The target is the lasso peptide biosynthesis B2 protein from Chloracidobacterium aggregatum.

Target sequence: MLDHLDRLPVRASAGSVPPEAIAQTARAIVRRLPRFGMGECLLRSLVIYAMLRRQQRTDVSLVLGAGSLDSLGRPALHCWIEVNGQPLLETHNLGECFRVMFRHRMPGLTT

Starting minibinder sequence: DDDDDDIDELVDKFKDDVEDALRVVRRLRRVARRLRKRSSKSEQRALDKALKQIDGALNHPDYLAILFLKLVKLLQ

Structure prediction before any mutation:
């Protein structure tokens, strides 16, 4: 039995929006609005996390990484979302710039 | 069922999602504080900036709800 054919969702909901589109939209919103002392990457990661949770996705993590770069007051911490082990809104240099310090795994799906 | 009334109802509707995000933020705060105690001065400066940003998120839950609402509307 092909599970896709048996349980095809009705294509009328935002539940089918890919994580990359969610992340790009969240970035656009956060960049254009006041942040009240909150970091852009933290805000972006939080709203992406909440939307992916509403989509009931599996294998989603919120990640905090520490940079090895010496900074005169520059931030050495970065926050991002991973889906299926892959950073969302990745730049090719995340692994070069940041070491994971903390990973909060989204709780498993509940029925 | 004016748009203004609908916006307030939507913010209330997403309040659970915002509270879940705030729980994650509080966990991040605990982790950052623990790491700060065992960090170099350079790392402490980065963690202090992150803790300030974390406090900003905790002080503005209504703003988080508004951002989430805007995201949901743009993705519909």
């Amino acid at each position: 039995m092909l599970d896709h054919l048996d349980r095809l969702p009705v294509r009328a909901s935002a539940g089918s929006v890919p994580p990359e589109a969610i992340a790009q939209t969240a970035r656009a919103i956060v960049r254009r609005l006041p942040r009240f002392g909150m970091g852009e990457c933290l805000l972006r990661s939080l709203v992406i996390y909440a939307m992916l949770r509403r989509q009931q996705r599996t294998d989603v993590s919120l990640v905090l990484g520490a940079g090895s770069l010496d900074s005169l007051g520059r931030p050495a911490l970065h926050c991002w979302i991973e889906v299926n082990g892959q950073p969302l809104l990745e730049t090719h240099n995340l692994g070069e710039c940041f070491r994971v310090m903390f990973r909060h795994r989204m709780p498993g799906l509940t029925t | 069922d004016d748009d203004d009334d609908d916006i307030d109802e939507l913010v209330d509707k997403f309040k659970d999602d915002v509270e879940d995000a705030l729980r994650v933020v509080r966990r991040l705060r605990r982790v950052a504080r623990r790491l700060r105690k065992r960090s170099s001065k350079s790392e402490q400066r980065a963690l202090d900036k992150a803790l300030k940003q974390i406090d900003g998120a905790l002080n503005h839950p209504d703003y988080l709800a508004i951002l989430f609402l805007k995201l949901v509307k743009l993705l519909q």

All structures and effects on binding described here were computed, not measured.

## Mutant 1: Glu43→Asp

Glu43→Asp, in the binder's second helix, reduced predicted binding. The glutamate had no steady contact with the target, and the mutant could not be placed reliably, so the contacts offered no explanation. The starting design remained the template, the best design so far and the basis for the next mutant.

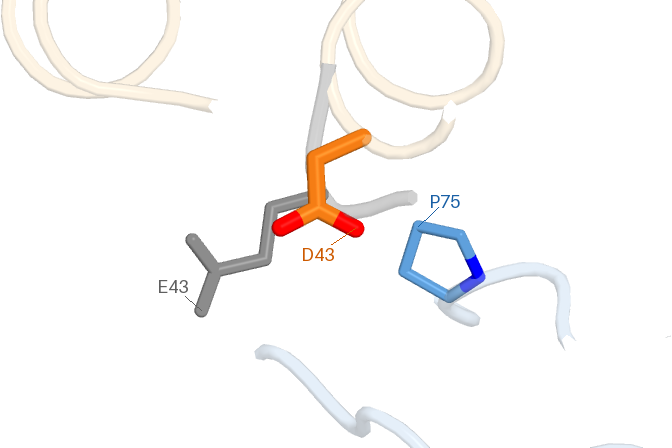
Glu43→Asp with target Pro75, showing the old side chain in gray, the new one in orange and the target in blue. In every panel, a dashed line is a polar contact in that particular model; the description keeps to bonds found in a majority of the models.

## Mutant 2: Leu47→Met

Predicted affinity fell with Leu47→Met in helix 2. The leucine had rested against target Leu77, whereas the mutant's binding arrangement was uncertain. A branched side chain may suit this spot better than flexible methionine, though no dependable structure supported that inference.

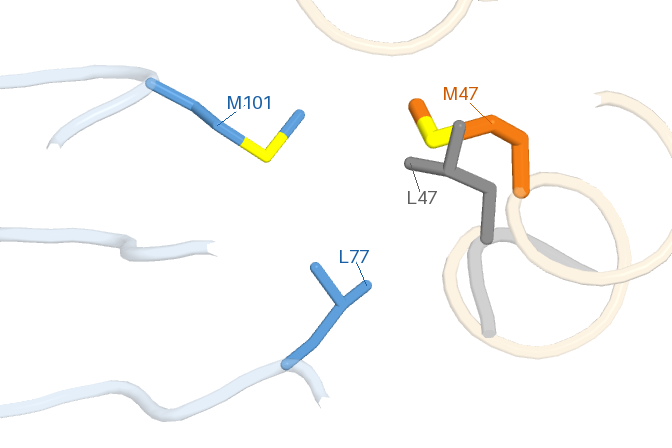
Leu47→Met with target Leu77 and Met101.

## Mutant 3: Asp20→Val

Asp20→Val in helix 1 improved predicted binding. The aspartate had formed a salt bridge with target Arg53. Valine gave up that pairing but still lay against the arginine and also reached target Tyr49. Covering an aromatic ring and the arginine's hydrocarbon stem was probably worth more than the charge pair, although contacts shifted elsewhere too. This mutant became the template.

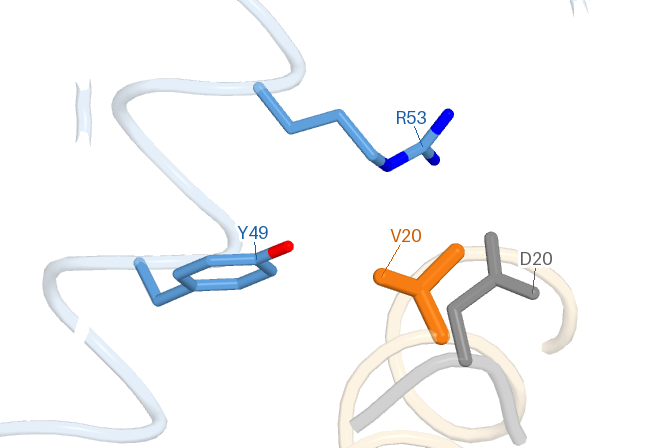
Asp20→Val with target Tyr49 and Arg53.

## Mutant 4: Gly56→Ala + Leu75→Lys

Gly56→Ala + Leu75→Lys was predicted to be severely damaging. Binder Gly56, in helix 2, had only grazed target Phe36 and Met38, while Leu75, in helix 3, had covered target Ile22 and Thr25. No reliable complex emerged for the mutant. Placing a charge on a largely nonpolar patch was a plausible cause, but neither substitution was tested alone.

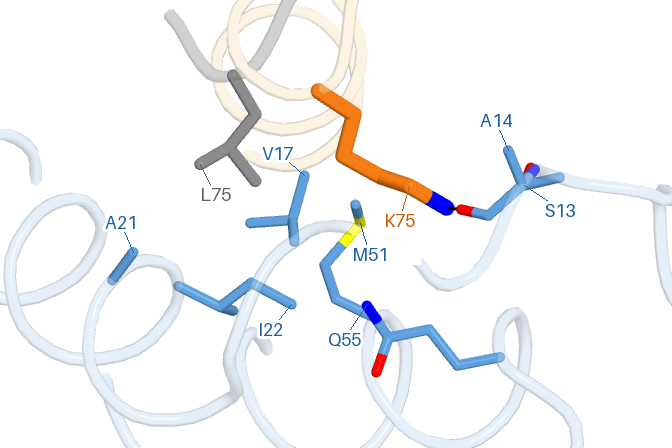
Leu75→Lys with target residues including Val17, Ile22 and Met51.

## Mutant 5: Leu71→Tyr

With Leu71→Tyr in helix 3, predicted binding was weaker. Leucine had sat among target Thr25, Ala26, Ile29, Val47 and Met51, and tyrosine kept all these neighbours while adding Ile22. Touching more of the target did not mean fitting it better: the rigid ring and its hydroxyl may have suited this mostly hydrophobic pocket poorly. A distant salt bridge between binder Glu43 and target Arg99 also disappeared.

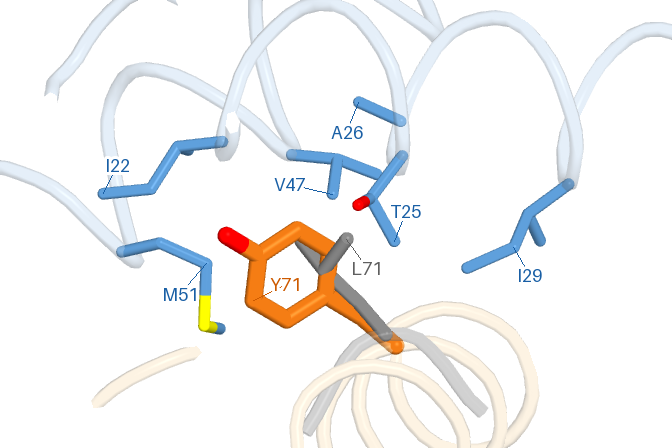
Leu71→Tyr with target Ile22, Thr25, Ala26, Ile29, Val47 and Met51.

## Mutant 6: Val31→Ala

Val31→Ala in helix 1 lowered predicted affinity. Both side chains touched target Phe102, but binder Arg27 lost its contact with that ring in the mutant. Alanine has two fewer carbons than valine and presumably left the phenylalanine less well covered.

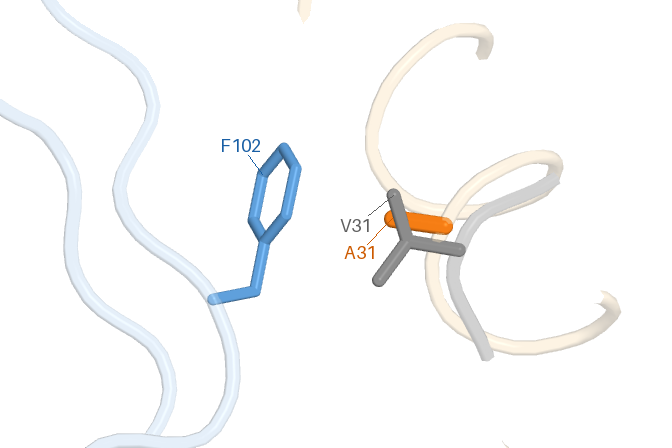
Val31→Ala with target Phe102.

## Mutant 7: His60→Ile

Predicted affinity fell sharply with His60→Ile, in the loop between helices 2 and 3. Histidine had leaned on target Phe36, and isoleucine touched both Phe36 and Met38. However, binder Tyr63 came away from target Met38, and binder Val20 and Leu71 lost target Tyr49 and Val47, respectively. The β-branched residue may have disturbed the loop and the seating of the helices.

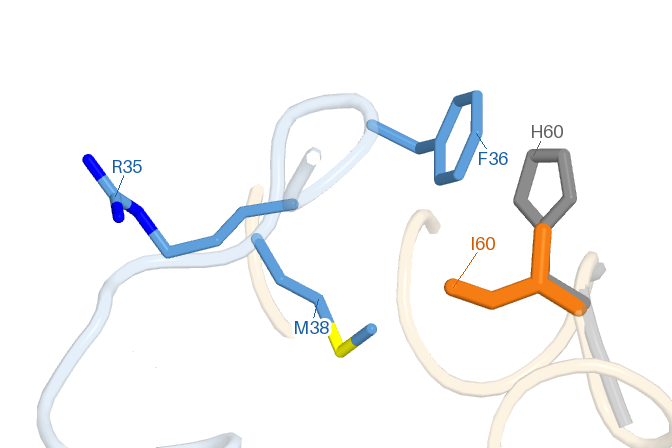
His60→Ile with target Arg35, Phe36 and Met38.

## Mutant 8: Leu47→Val

Leu47→Val in helix 2 was predicted to be damaging. In the current template the leucine reached target Met101, while the shorter valine made no lasting contact. Binder Leu35 also lost its hold on that methionine. Together with the earlier methionine substitution, this suggested that both leucine's length and its shape mattered.

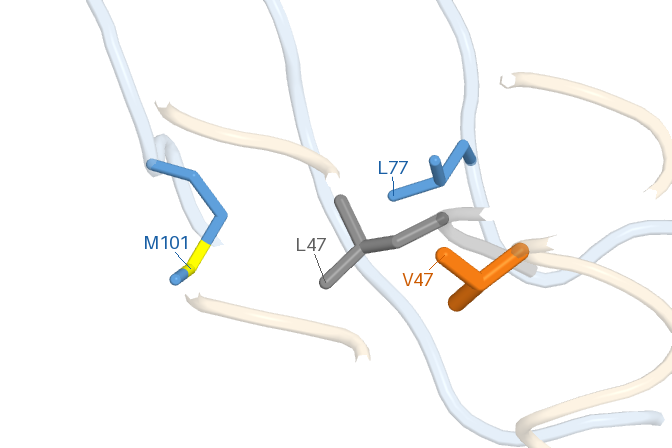
Leu47→Val with target Leu77 and Met101.

## Mutant 9: Val25→Ile + Arg27→Asn

The helix 1 pair Val25→Ile + Arg27→Asn weakened predicted binding. Isoleucine met target Leu46 just as valine had. Arginine had lain against target Phe102 and His104 and hydrogen-bonded to the histidine, and asparagine kept none of this. That loss seemed the likelier cause, though the two substitutions were not separated.

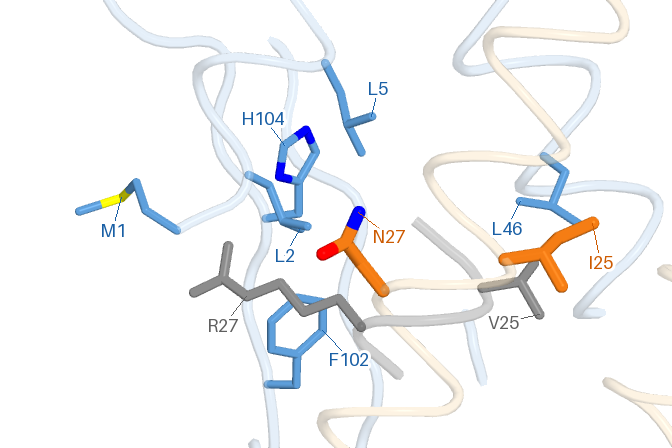
Val25→Ile + Arg27→Asn with target residues including Leu46, Phe102 and His104.

## Mutant 10: Lys70→Leu

Predicted affinity rose with Lys70→Leu in helix 3. Lysine had stretched across target Ile29 and Leu33, whereas leucine touched only Ile29. The benefit probably came from replacing a charged side chain beside a hydrophobic surface. Elsewhere, binder Ala21, Val24 and His60 picked up target Leu46, Leu62 and Met38, respectively. The template now carried Val20 and Leu70.

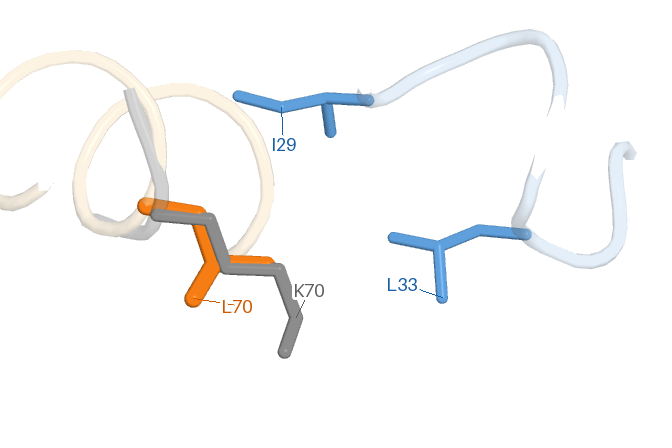
Lys70→Leu with target Ile29 and Leu33.

## Mutant 11: Arg27→His + Ser42→Asn

Arg27→His + Ser42→Asn reduced predicted binding. In helix 1, histidine preserved both the contact with target Phe102 and a hydrogen bond to target His104. In helix 2, serine had touched target Arg74, while asparagine merely brushed target Pro75. Either substitution could have been responsible, and keeping the hydrogen bond was not enough to protect the pair.

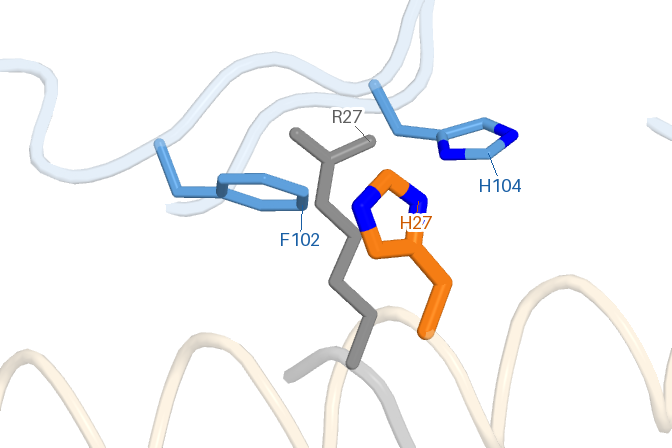
Arg27→His with target Phe102 and His104.

## Mutant 12: Ala32→Phe

Predicted binding was much weaker after Ala32→Phe in helix 1. Alanine had made no persistent target contact, and phenylalanine reached target Leu64. Meanwhile, binder His60, Phe68 and Leu71 lost target Met38, Arg54 and Val47, respectively. Such distant losses suggested that accommodating the bulky ring shifted the binder's helices.

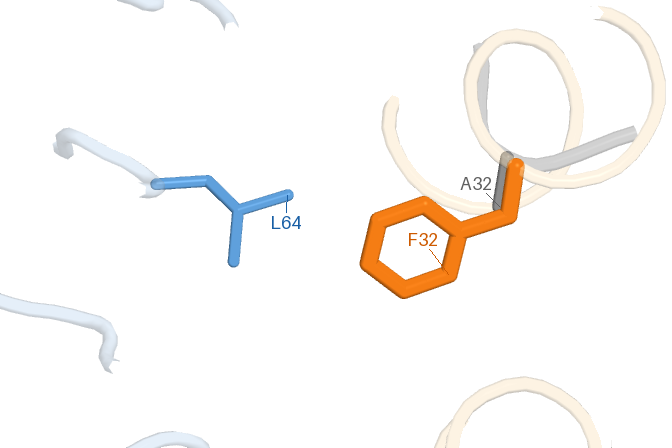
Ala32→Phe with target Leu64.

## Mutant 13: Tyr63→Val

Tyr63→Val, early in helix 3, was predicted to be damaging. Tyrosine had nestled against Pro34, Phe36 and Met38 in a target loop and hydrogen-bonded to the Pro34 backbone. Valine retained target Phe36 and Met38 and added Leu43, but lost the proline altogether. The new nonpolar contact apparently could not replace tyrosine's reach and hydrogen bond.

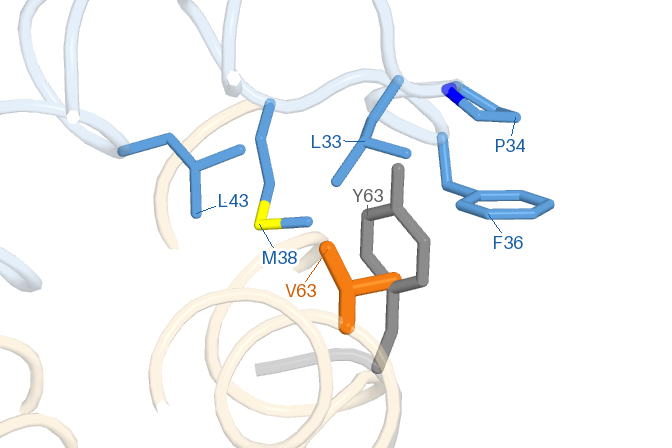
Tyr63→Val with target Leu33, Pro34, Phe36, Met38 and Leu43.

## Mutant 14: Asp17→Glu

With Asp17→Glu in helix 1, predicted affinity fell. Both acids formed a salt bridge with target Arg54, and glutamate also touched target Ala50. These contacts did not explain the decline, although a longer, more flexible side chain can cost more to hold in place.

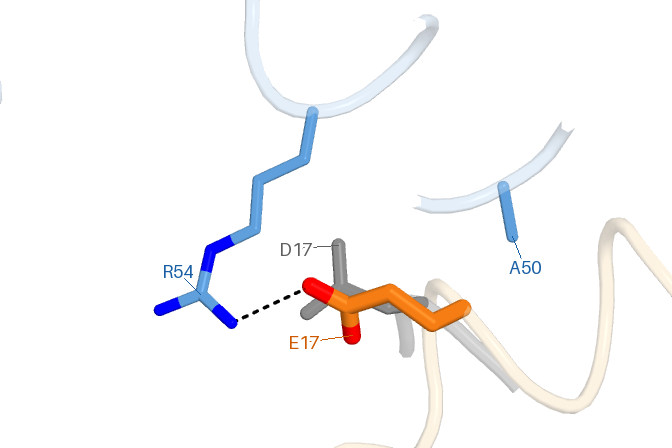
Asp17→Glu with target Ala50 and Arg54.

## Mutant 15: Arg27→Tyr

Arg27→Tyr in helix 1 greatly reduced predicted binding. Tyrosine lay against target Phe102 and His104 but lacked arginine's hydrogen bond to the histidine. Nearby, binder Val24 lost target Leu62 and His104. Arginine's combination of reach, flexibility and hydrogen bonding may be hard to replace here, a reading also consistent with the mutants containing asparagine and histidine.

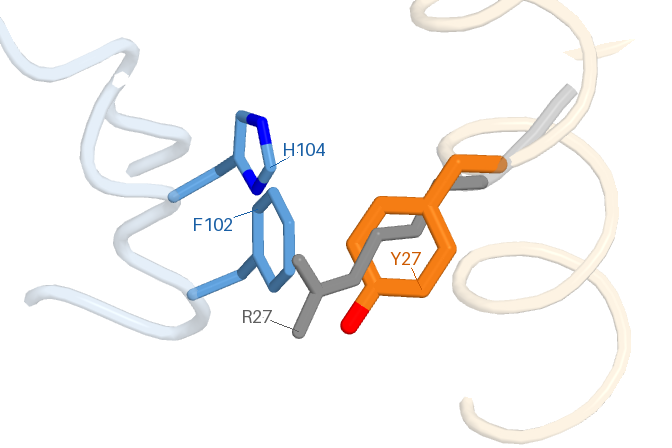
Arg27→Tyr with target Phe102 and His104.

## Mutant 16: Ala21→Met + Leu28→Met

The helix 1 pair Ala21→Met + Leu28→Met was predicted to be advantageous. Alanine had touched only target Leu46, and Met21 extended to target Val47 and Ala50 as well. Binder Met28 kept leucine's contacts with target Leu62 and Phe102 and added Leu42, Leu64 and Cys79. The long, pliable side chains probably filled spare hydrophobic space, though their separate contributions were unknown. Both joined the template.

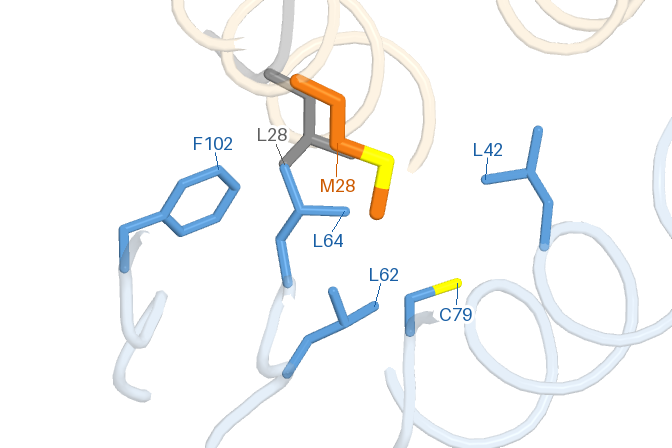
Leu28→Met with target Leu42, Leu62, Leu64, Cys79 and Phe102.

## Mutant 17: Glu43→Asp + Gln53→Lys

Glu43→Asp + Gln53→Lys, both in helix 2, left predicted binding essentially unchanged. Aspartate kept glutamate's contact with target Leu69, and lysine kept glutamine's with target Met38. Glu43→Asp alone had been predicted to damage the starting design, so its effect seemed to depend on the surrounding sequence. The template stayed as it was.

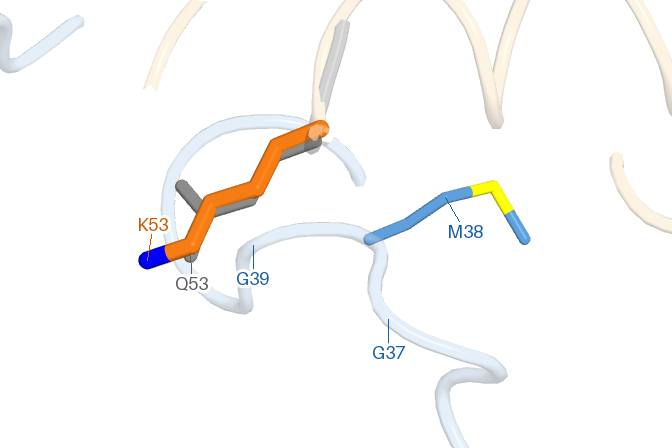
Gln53→Lys with target Gly37, Met38 and Gly39.

## Mutant 18: Gln53→Lys + Asp55→Asn

Gln53→Lys + Asp55→Asn in helix 2 was predicted to be tolerated, with no clear gain. Lysine touched target Gly39 in addition to Met38, and neither residue at binder position 55 engaged the target steadily. Lysine's hydrocarbon stem could presumably stand in for glutamine's. Neither substitution was carried forward.

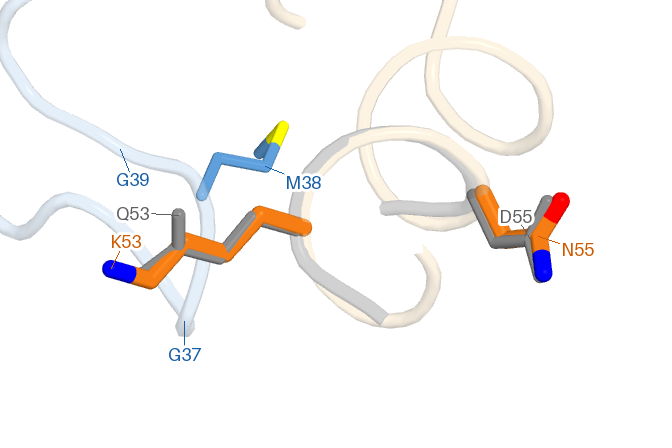
Gln53→Lys + Asp55→Asn with target Gly37, Met38 and Gly39.

## What the predictions favored

The best design was mutant 16, carrying Asp20→Val + Ala21→Met + Leu28→Met + Lys70→Leu. Its predicted binding was much stronger than the starting design's, and its interface was modelled with confidence.

Final sequence: DDDDDDIDELVDKFKDDVEVMLRVVRRMRRVARRLRKRSSKSEQRALDKALKQIDGALNHPDYLAILFLLLVKLLQ

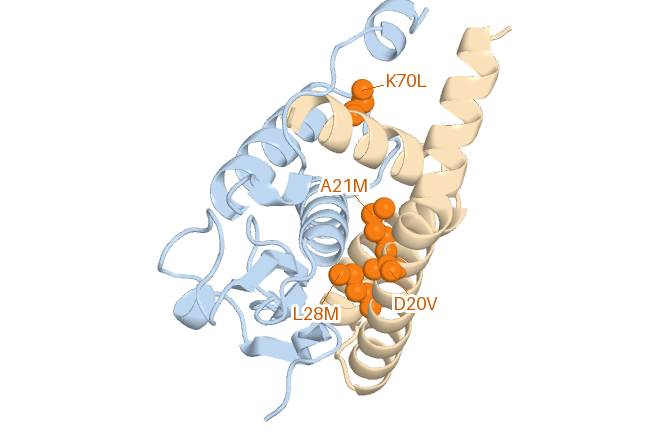
The final complex, with the target in pale blue, the binder in pale orange and the side chains that differ from the start as orange spheres.

Along binder helix 1, the predictions favored nonpolar side chains that matched the available space: valine at 20 against target Tyr49 and Arg53, methionines together at 21 and 28 around target Leu46 and Leu62, and valine over alanine at 31 against target Phe102. The preferred polar partners were binder Asp17 for target Arg54 and binder Arg27 for target His104.

Elsewhere on the binder, they favored leucine at 47, histidine at loop position 60, and tyrosine at 63 with its hydrogen bond to the target backbone. Binder Leu70, Leu71 and Leu75 supplied an aliphatic face for the target helix bearing Ile22, Thr25 and Ile29. Binder positions 53 and 55 accepted the polar alternatives tried.

The predictions disfavored large aromatic rings at binder positions 27, 32 and 71, smaller side chains at 31, 47 and 63, isoleucine at 60, and lysine at 70 and possibly 75. Added contacts alone were a poor guide, since predicted affinity often fell when a new side chain gained a neighbour while established packing was lost elsewhere.